User: What surface does this minibinder cover on bis(5'-nucleosyl)-tetraphosphatase (symmetrical) from Ferroacidibacillus organovorans?

Target: MMEEIKKRVKARLSPHRFAHVEGVAKTAVKLAAIHGIDEKRAELAAWLHDYYREDSRESLVHLAEEVAFVIGEQPTPLLHGPLMAARLSLDFGIDDSEVREAIAVHTIGDPAMGPVAQVLFVADLIEPGRTFASARPVRAVAERDLARAVAMTADATIEHLLSAHLPIAKETVALRNLIWKRIDETT

Starting binder, 68 residues: MTELEKAFREYLKYAEDFPTLIERMDALFFLIQEAKKFVEEGKYGKSMEELLEEMEEVYAELDEEDRP

In silico complex, binder last:
């Protein structure tokens, strides 16, 4: 199963995006192992999270219609995760709810997201091919404190969106508020 | 400047004119992977290491631009 998934991902994505997905998968498995989280689910979610990342909006509309996924006014870069999650059963025969959740929320996060989703959310930012300045502080923390890494990843996402004058999802804000409140209560 | 370094710099300049972000990132990714091989061989000196660093900086900017 995994080897077939990797072949399909490689065939669909440009070389640089495929390299990113490989890096996310390795990073997600490592983080999952360190934090006692399901490594197989983390790996699977990581390999599939960007499957539709390079599709045109026209392609995404067609794919959404096949599964009755509603595309509203969301920007194209925010559609690939939720759409892949909606198509997991059809495209890959995958019915795992934790894998679906992790893929669905990996771009914006969710305050209620489970451990597999948390691992993917962080790994997507800190995989070694990411050279953003904002990835470095998160990478320094991720192995010892996953909750802090999640909150810092959400903050990095918000900082990027502010600087780019792009919309900020309320889920991202709620996630970082919740986690930082919990951290403050324990320190 | 070596003929190898000149070839890399010409292609880098050419890649800047690619119409899509995906194409530009792919071109840079390819050049970086190739440059790493030459740096690892150690035959081409400090100028290839500097070129690799320059390309990695440009790639990082494109990668930031690509964020959703």
């Amino acid at each position: 199963m995994m080897e077939e998934i990797k072949k399909r991902v490689k065939a669909r994505l440009s070389p640089h995006r495929f390299a990113h997905v490989e890096g996310v998968a390795k990073t997600a498995v490592k983080l999952a192992a360190i934090h006692g989280i399901d490594e197989k689910r983390a790996e699977l979610a990581a390999w599939l999270h960007d499957y539709y990342r390079e599709d045109s909006r026209e392609s995404l509309v067609h794919l959404a219609e096949e599964v009755a996924f509603v595309i509203g006014e969301q920007p194209t870069p925010l559609l690939h995760g939720p759409l892949m999650a909606a198509r997991l059963s059809l495209d890959f025969g995958i019915d795992d709810s934790e894998v679906r959740e992790a893929i669905a929320v990996h771009t914006i996060g969710d305050p209620a997201m489970g451990p597999v989703a948390q691992v993917l959310f962080v790994a997507d930012l800190i995989e070694p091919g990411r050279t953003f300045a904002s990835a470095r502080p998160v990478r320094a923390v991720a192995e010892r404190d996953l909750a802090r890494a999640v909150a810092m990843t959400a903050d990095a996402t918000i900082e990027h969106l502010l600087s780019a004058h792009l919309p900020i999802a309320k889920e991202t804000v709620a996630l970082r508020n919740l986690i930082w409140k919990r951290i403050d209560e324990t320190t | 400047m070596t003929e190898l370094e000149k070839a890399f710099r010409e292609y880098l300049k050419y890649a800047e004119d690619f119409p899509t972000l995906i194409e530009r990132m792919d071109a840079l990714f390819f050049l970086i992977q190739e440059a790493k091989k030459f740096v690892e061989e150690g035959k081409y000196g400090k100028s290839m290491e500097e070129l690799l660093e320059e390309m990695e900086e440009v790639y990082a900017e494109l990668d930031e631009e690509d964020r959703p």

Expert: It covers a mix of rings and charged side chains. The binder's second helix lies against target P15, H16, A19 and E54. Its third helix and tail reach target R17, R53, R130, F132 and H160, ending at P77 and T107. Every structure and binding outcome here is computed rather than measured. Each mutant is compared with the reference, the best design so far.

User: What does P68->V do?

Expert: It is predicted to impair binding. The binder's terminal proline rests on target P77 and T107, and valine keeps both while adding L78. The contacts don't explain the loss, and proline stays.

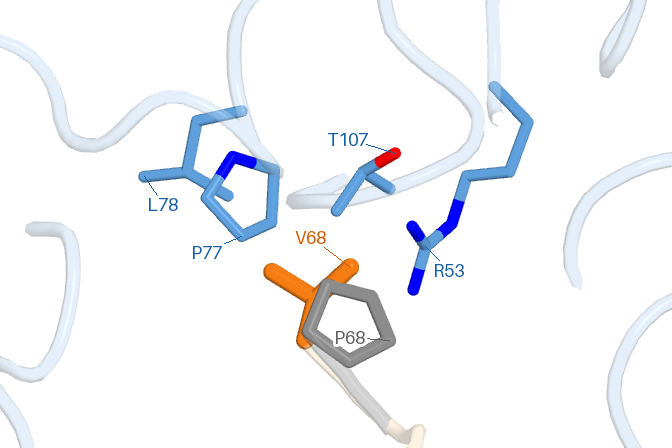
P68->V beside target P77, L78 and T107, with the old side chain gray, the new one orange and target residues blue. Only one of the repeated predictions is pictured each time, with dashes for its possible hydrogen bonds; the text counts only contacts that most of the models share.

User: And R67->H?

Expert: That gives a large predicted loss. This tail arginine lies against target F132 and H160 and hydrogen-bonds to the A156 backbone. Histidine makes only a hydrogen bond from its own backbone to H160, so its rigid ring may fit poorly here.

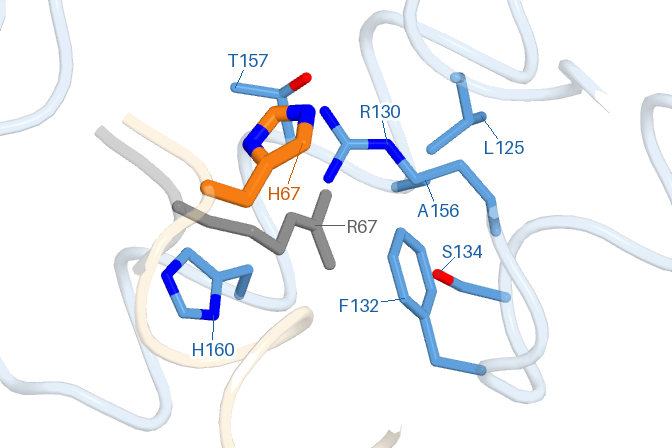
R67->H with target F132, A156 and H160.

User: How does D63->M fare?

Expert: Predicted binding is about unchanged, so aspartate stays. In the third helix, it forms a salt bridge with target R130 and touches F132. Methionine lies along R130, T131 and F132, and this packing may make up for the missing charge.

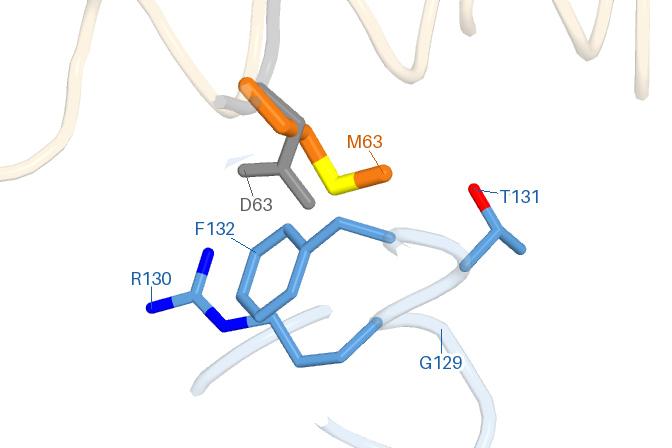
D63->M with target R130, T131 and F132.

User: What about E64->Q?

Expert: The prediction hardly moves, and the reference stands. Like glutamate, glutamine at this third-helix position touches target F132 and hydrogen-bonds to H160, and it also leans on that histidine. The negative charge appears dispensable.

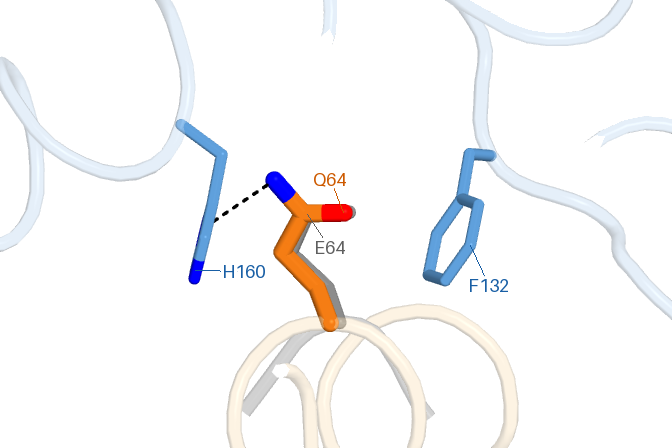
E64->Q beside target F132 and H160.

User: What happens with F29->N?

Expert: It is predicted to impair binding severely. Phenylalanine in the second helix covers target P15, H16 and A19, whereas the small, polar asparagine finds no lasting contact. Binder D26 also loses its hold on target P15 and the H16 backbone, suggesting that the ring helps seat this helix.

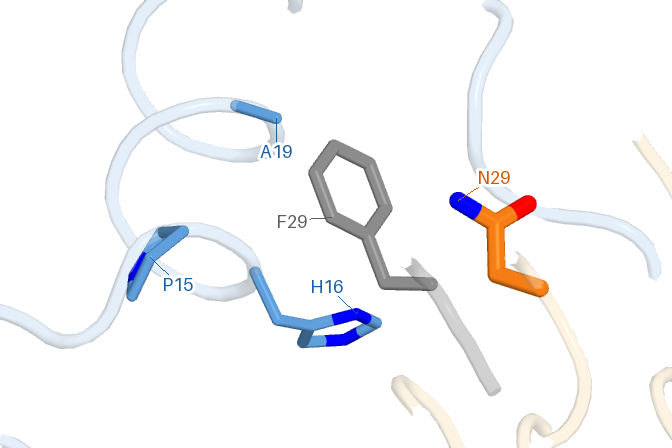
F29->N facing target P15, H16 and A19.

User: And D63->T?

Expert: This is a predicted loss. Threonine only grazes target R130 and F132, and the hydrogen bonds from binder E64 and R67 to target H160 and A156 disappear. Unlike methionine, it seems too short to replace the salt bridge with packing.

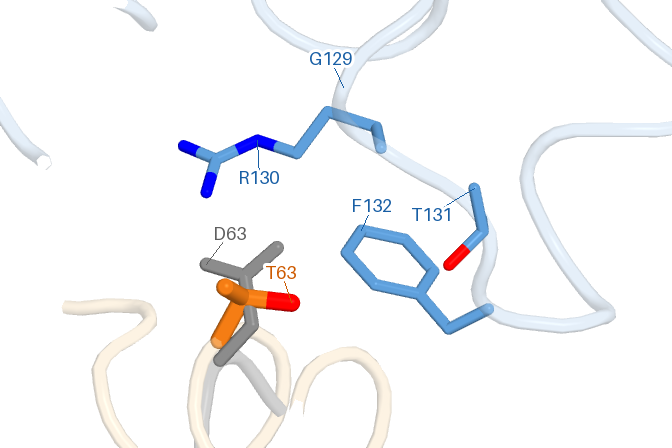
D63->T near target R130 and F132.

User: What does E64->L do?

Expert: It is predicted to improve binding, and this mutant becomes the reference. Leucine gives up the hydrogen bond to target H160 but sits against both that ring and F132, which probably suit a nonpolar side chain. Binder A60 now reaches target F132, binder P68 reaches target L78, and binder R67 shifts its hydrogen bond from target A156 to T157.

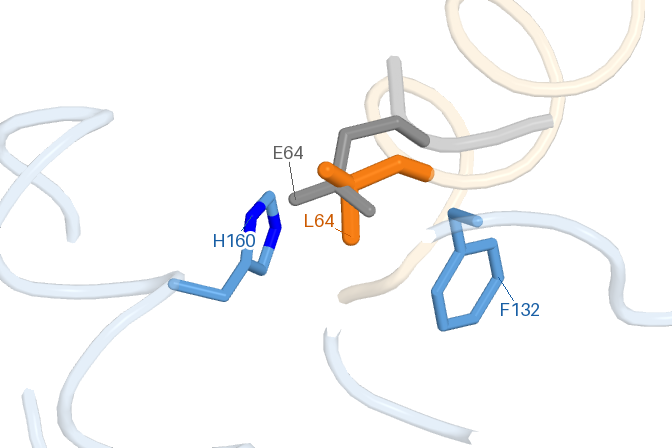
E64->L beside target F132 and H160.

User: How about P68->Y?

Expert: A loss is predicted. Tyrosine keeps target L78 and T107 and reaches L161, but leaves P77. Since valine also falls short, proline's compact, constrained ring may be what suits the end of the tail.

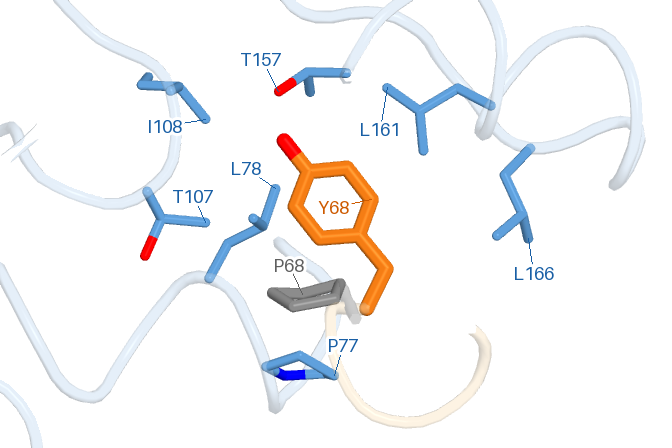
P68->Y among target P77, L78, T107 and L161.

User: What comes of F38->L?

Expert: A predicted gain, making E64->L/F38->L the reference. Neither side chain at this second-helix position stays in touch with the target. Elsewhere, binder E56 gains packing and a backbone hydrogen bond with target T131, while binder L64 and R67 lose contacts with target H160. The helices may settle differently, but the contacts give no direct explanation.

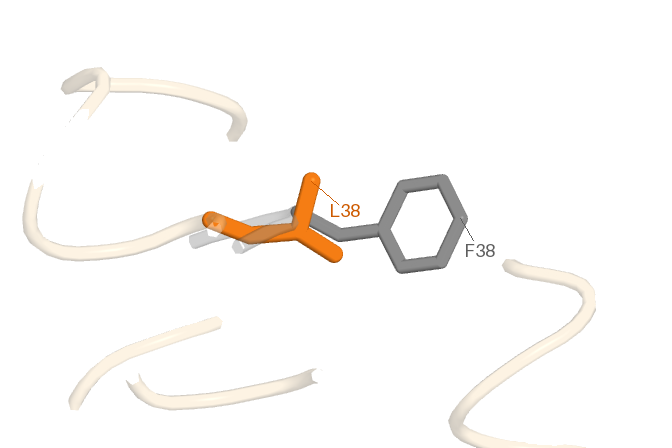
F38->L, with no target residue close enough to draw.

User: And A60->G?

Expert: This mutation is predicted to improve binding and joins the reference. Alanine in the third helix touches target T131 and F132, while glycine hydrogen-bonds to T131 through its backbone. Glycine usually costs helix stability, but removing the methyl group may let the target loop come closer.

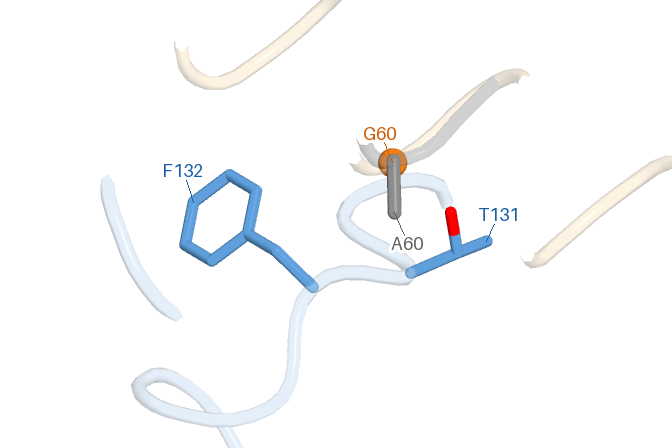
A60->G beside target T131 and F132.

User: What does D26->Q do?

Expert: It brings a predicted loss. Aspartate in the second helix touches target P15 and hydrogen-bonds to both the backbone and side chain of H16. Glutamine keeps only the P15 contact. A short, negative side chain probably suits the start of this target helix, where backbone NH groups are exposed.

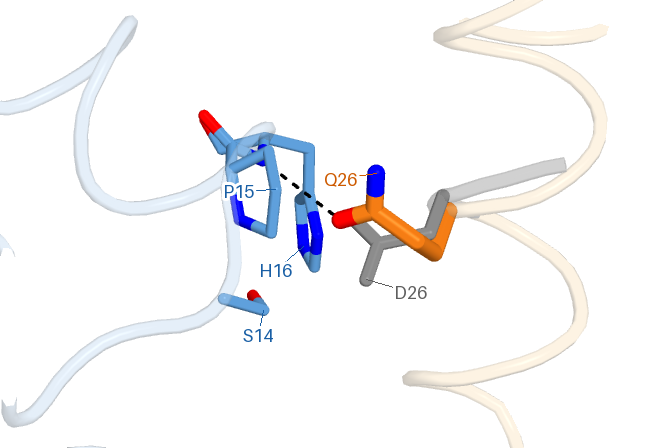
D26->Q near target S14, P15 and H16.

User: How does M25->R fare?

Expert: The predicted loss is large. Methionine in the second helix rests on target H16. Arginine keeps that contact and adds a hydrogen bond, but brings positive charge close to target R17. Repulsion may unsettle the helix, as binder I22 and D26 both lose packing.

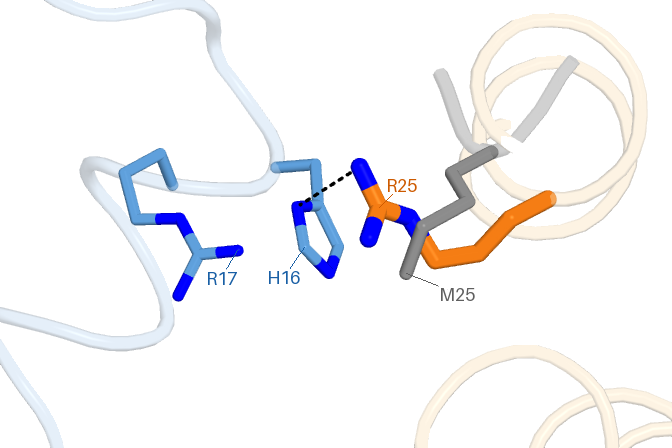
M25->R with target H16 and R17.

User: What about D63->E?

Expert: It makes little predicted difference and is not kept. Glutamate preserves the salt bridge to target R130 and the contact with F132, and adds hydrogen bonds to T131. It also approaches the target's negative E127, which may cancel any benefit.

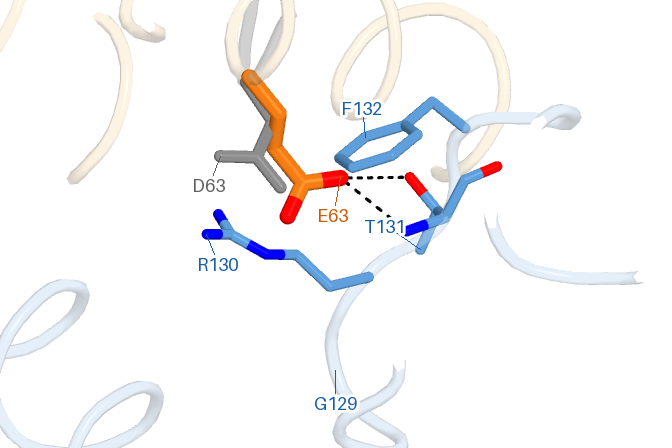
D63->E with target R130, T131 and F132.

User: And D26->R?

Expert: It is predicted to impair binding sharply. Arginine loses the hydrogen bonds to target H16 and merely brushes S14, P15 and H16, while binder I22 and F30 lose contacts too. Length combined with positive charge seems even less suitable than glutamine.

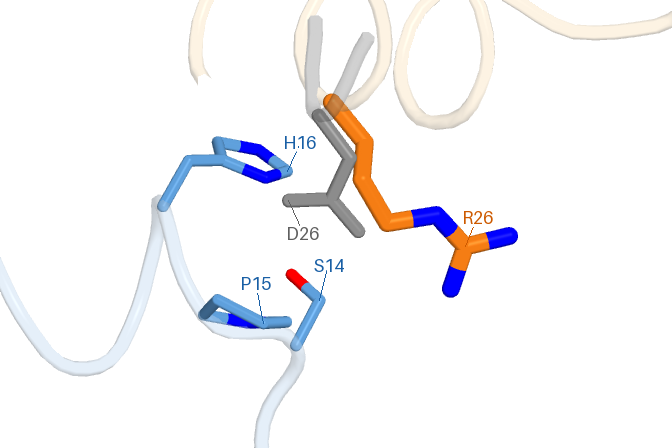
D26->R near target S14, P15 and H16.

User: What happens with D66->Y?

Expert: The result is a predicted loss. Aspartate at the end of the third helix forms salt bridges with target R17 and R53. Tyrosine lies against both and hydrogen-bonds to R53, but apparently cannot replace the charge, even with binder D63 now pairing with target R17.

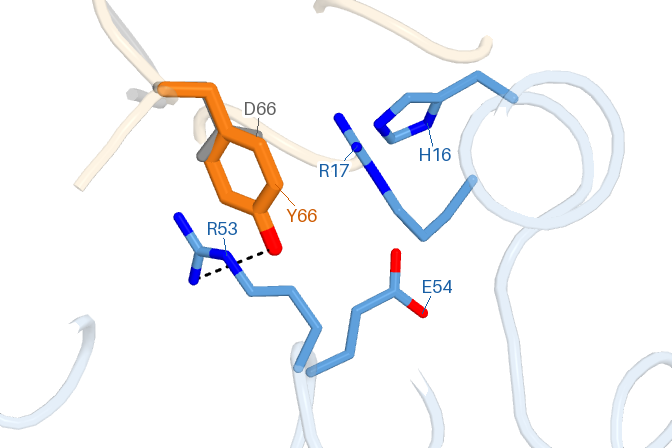
D66->Y beside target R17 and R53.

User: How about I22->D?

Expert: Predicted binding stays level, so isoleucine remains. From the second helix, it touches target H16 and E54. Aspartate gains a hydrogen bond to H16 and a salt bridge with R17, but sits near the negative E54, and binder D26 loses its bond to the target H16 side chain. These effects plausibly balance.

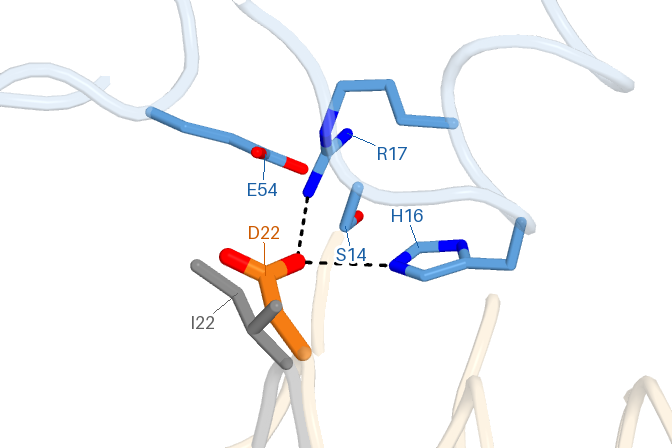
I22->D among target H16, R17 and E54.

User: What does F29->L do?

Expert: It gives a large predicted loss. Leucine keeps target H16 but misses P15 and A19, and binder F30 also leaves target P15. Together with the asparagine mutant, this suggests that the patch needs the ring's breadth as well as its nonpolar character.

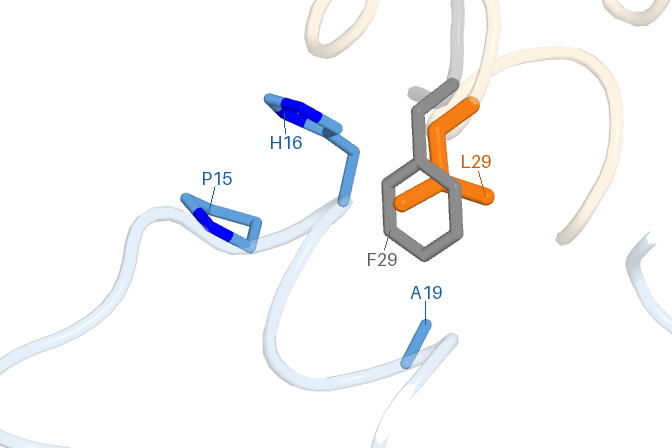
F29->L facing target P15, H16 and A19.

User: And R67->T?

Expert: It is predicted to be roughly neutral, leaving the reference as it is. Arginine now touches only target F132. Threonine trades that for packing and a backbone hydrogen bond with H160, while binder P68 loses target T107. Arginine thus seems replaceable, though the histidine mutant has a different reference and is not directly comparable.

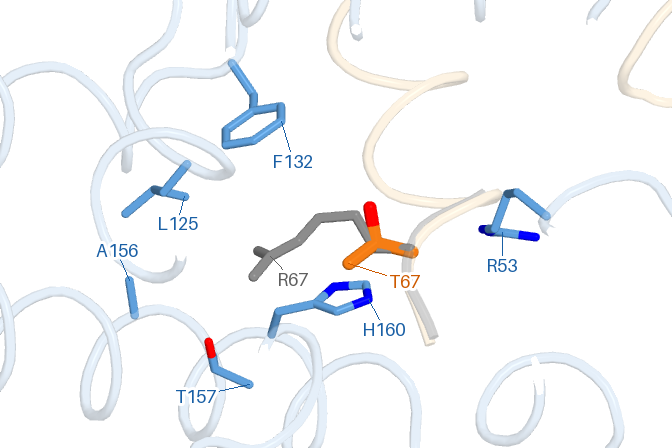
R67->T with target F132 and H160.

User: Which design is best overall?

Expert: The one carrying F38->L/A60->G/E64->L, a large predicted gain over the start, with a confidently modelled interface.

Final binder: MTELEKAFREYLKYAEDFPTLIERMDALFFLIQEAKKLVEEGKYGKSMEELLEEMEEVYGELDLEDRP

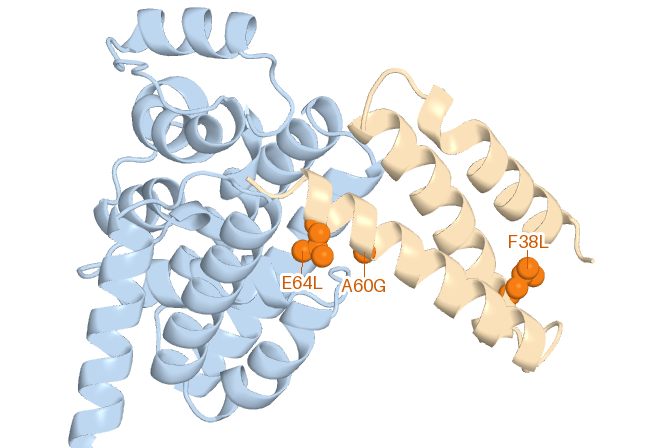
The whole final complex, with the target pale blue, the binder pale orange and the changes F38->L/A60->G/E64->L as orange spheres.

User: What does this target want from a binder?

Expert: Around target P15, H16 and A19, the predictions favor a broad aromatic ring at binder position 29 and a short, hydrogen-bonding aspartate at 26, with methionine preferred over arginine at 25. They favor a negative charge at binder 66 for target R17 and R53, and proline at binder 68 against target P77, L78 and T107.

Along the target loop from R130 to F132, they favor glycine at binder 60, nonpolar leucine at 64, and a side chain at 63 that engages target R130 and F132, as aspartate, glutamate and methionine do. Leucine at binder 38 appears to help indirectly, while 22 tolerates aspartate and 67 tolerates threonine.

In the binder, the predictions argue against shrinking F29, putting arginine at 25 or 26, or placing histidine at 67. Less strongly, they disfavor glutamine at 26, threonine at 63, tyrosine at 66, and valine or tyrosine at 68.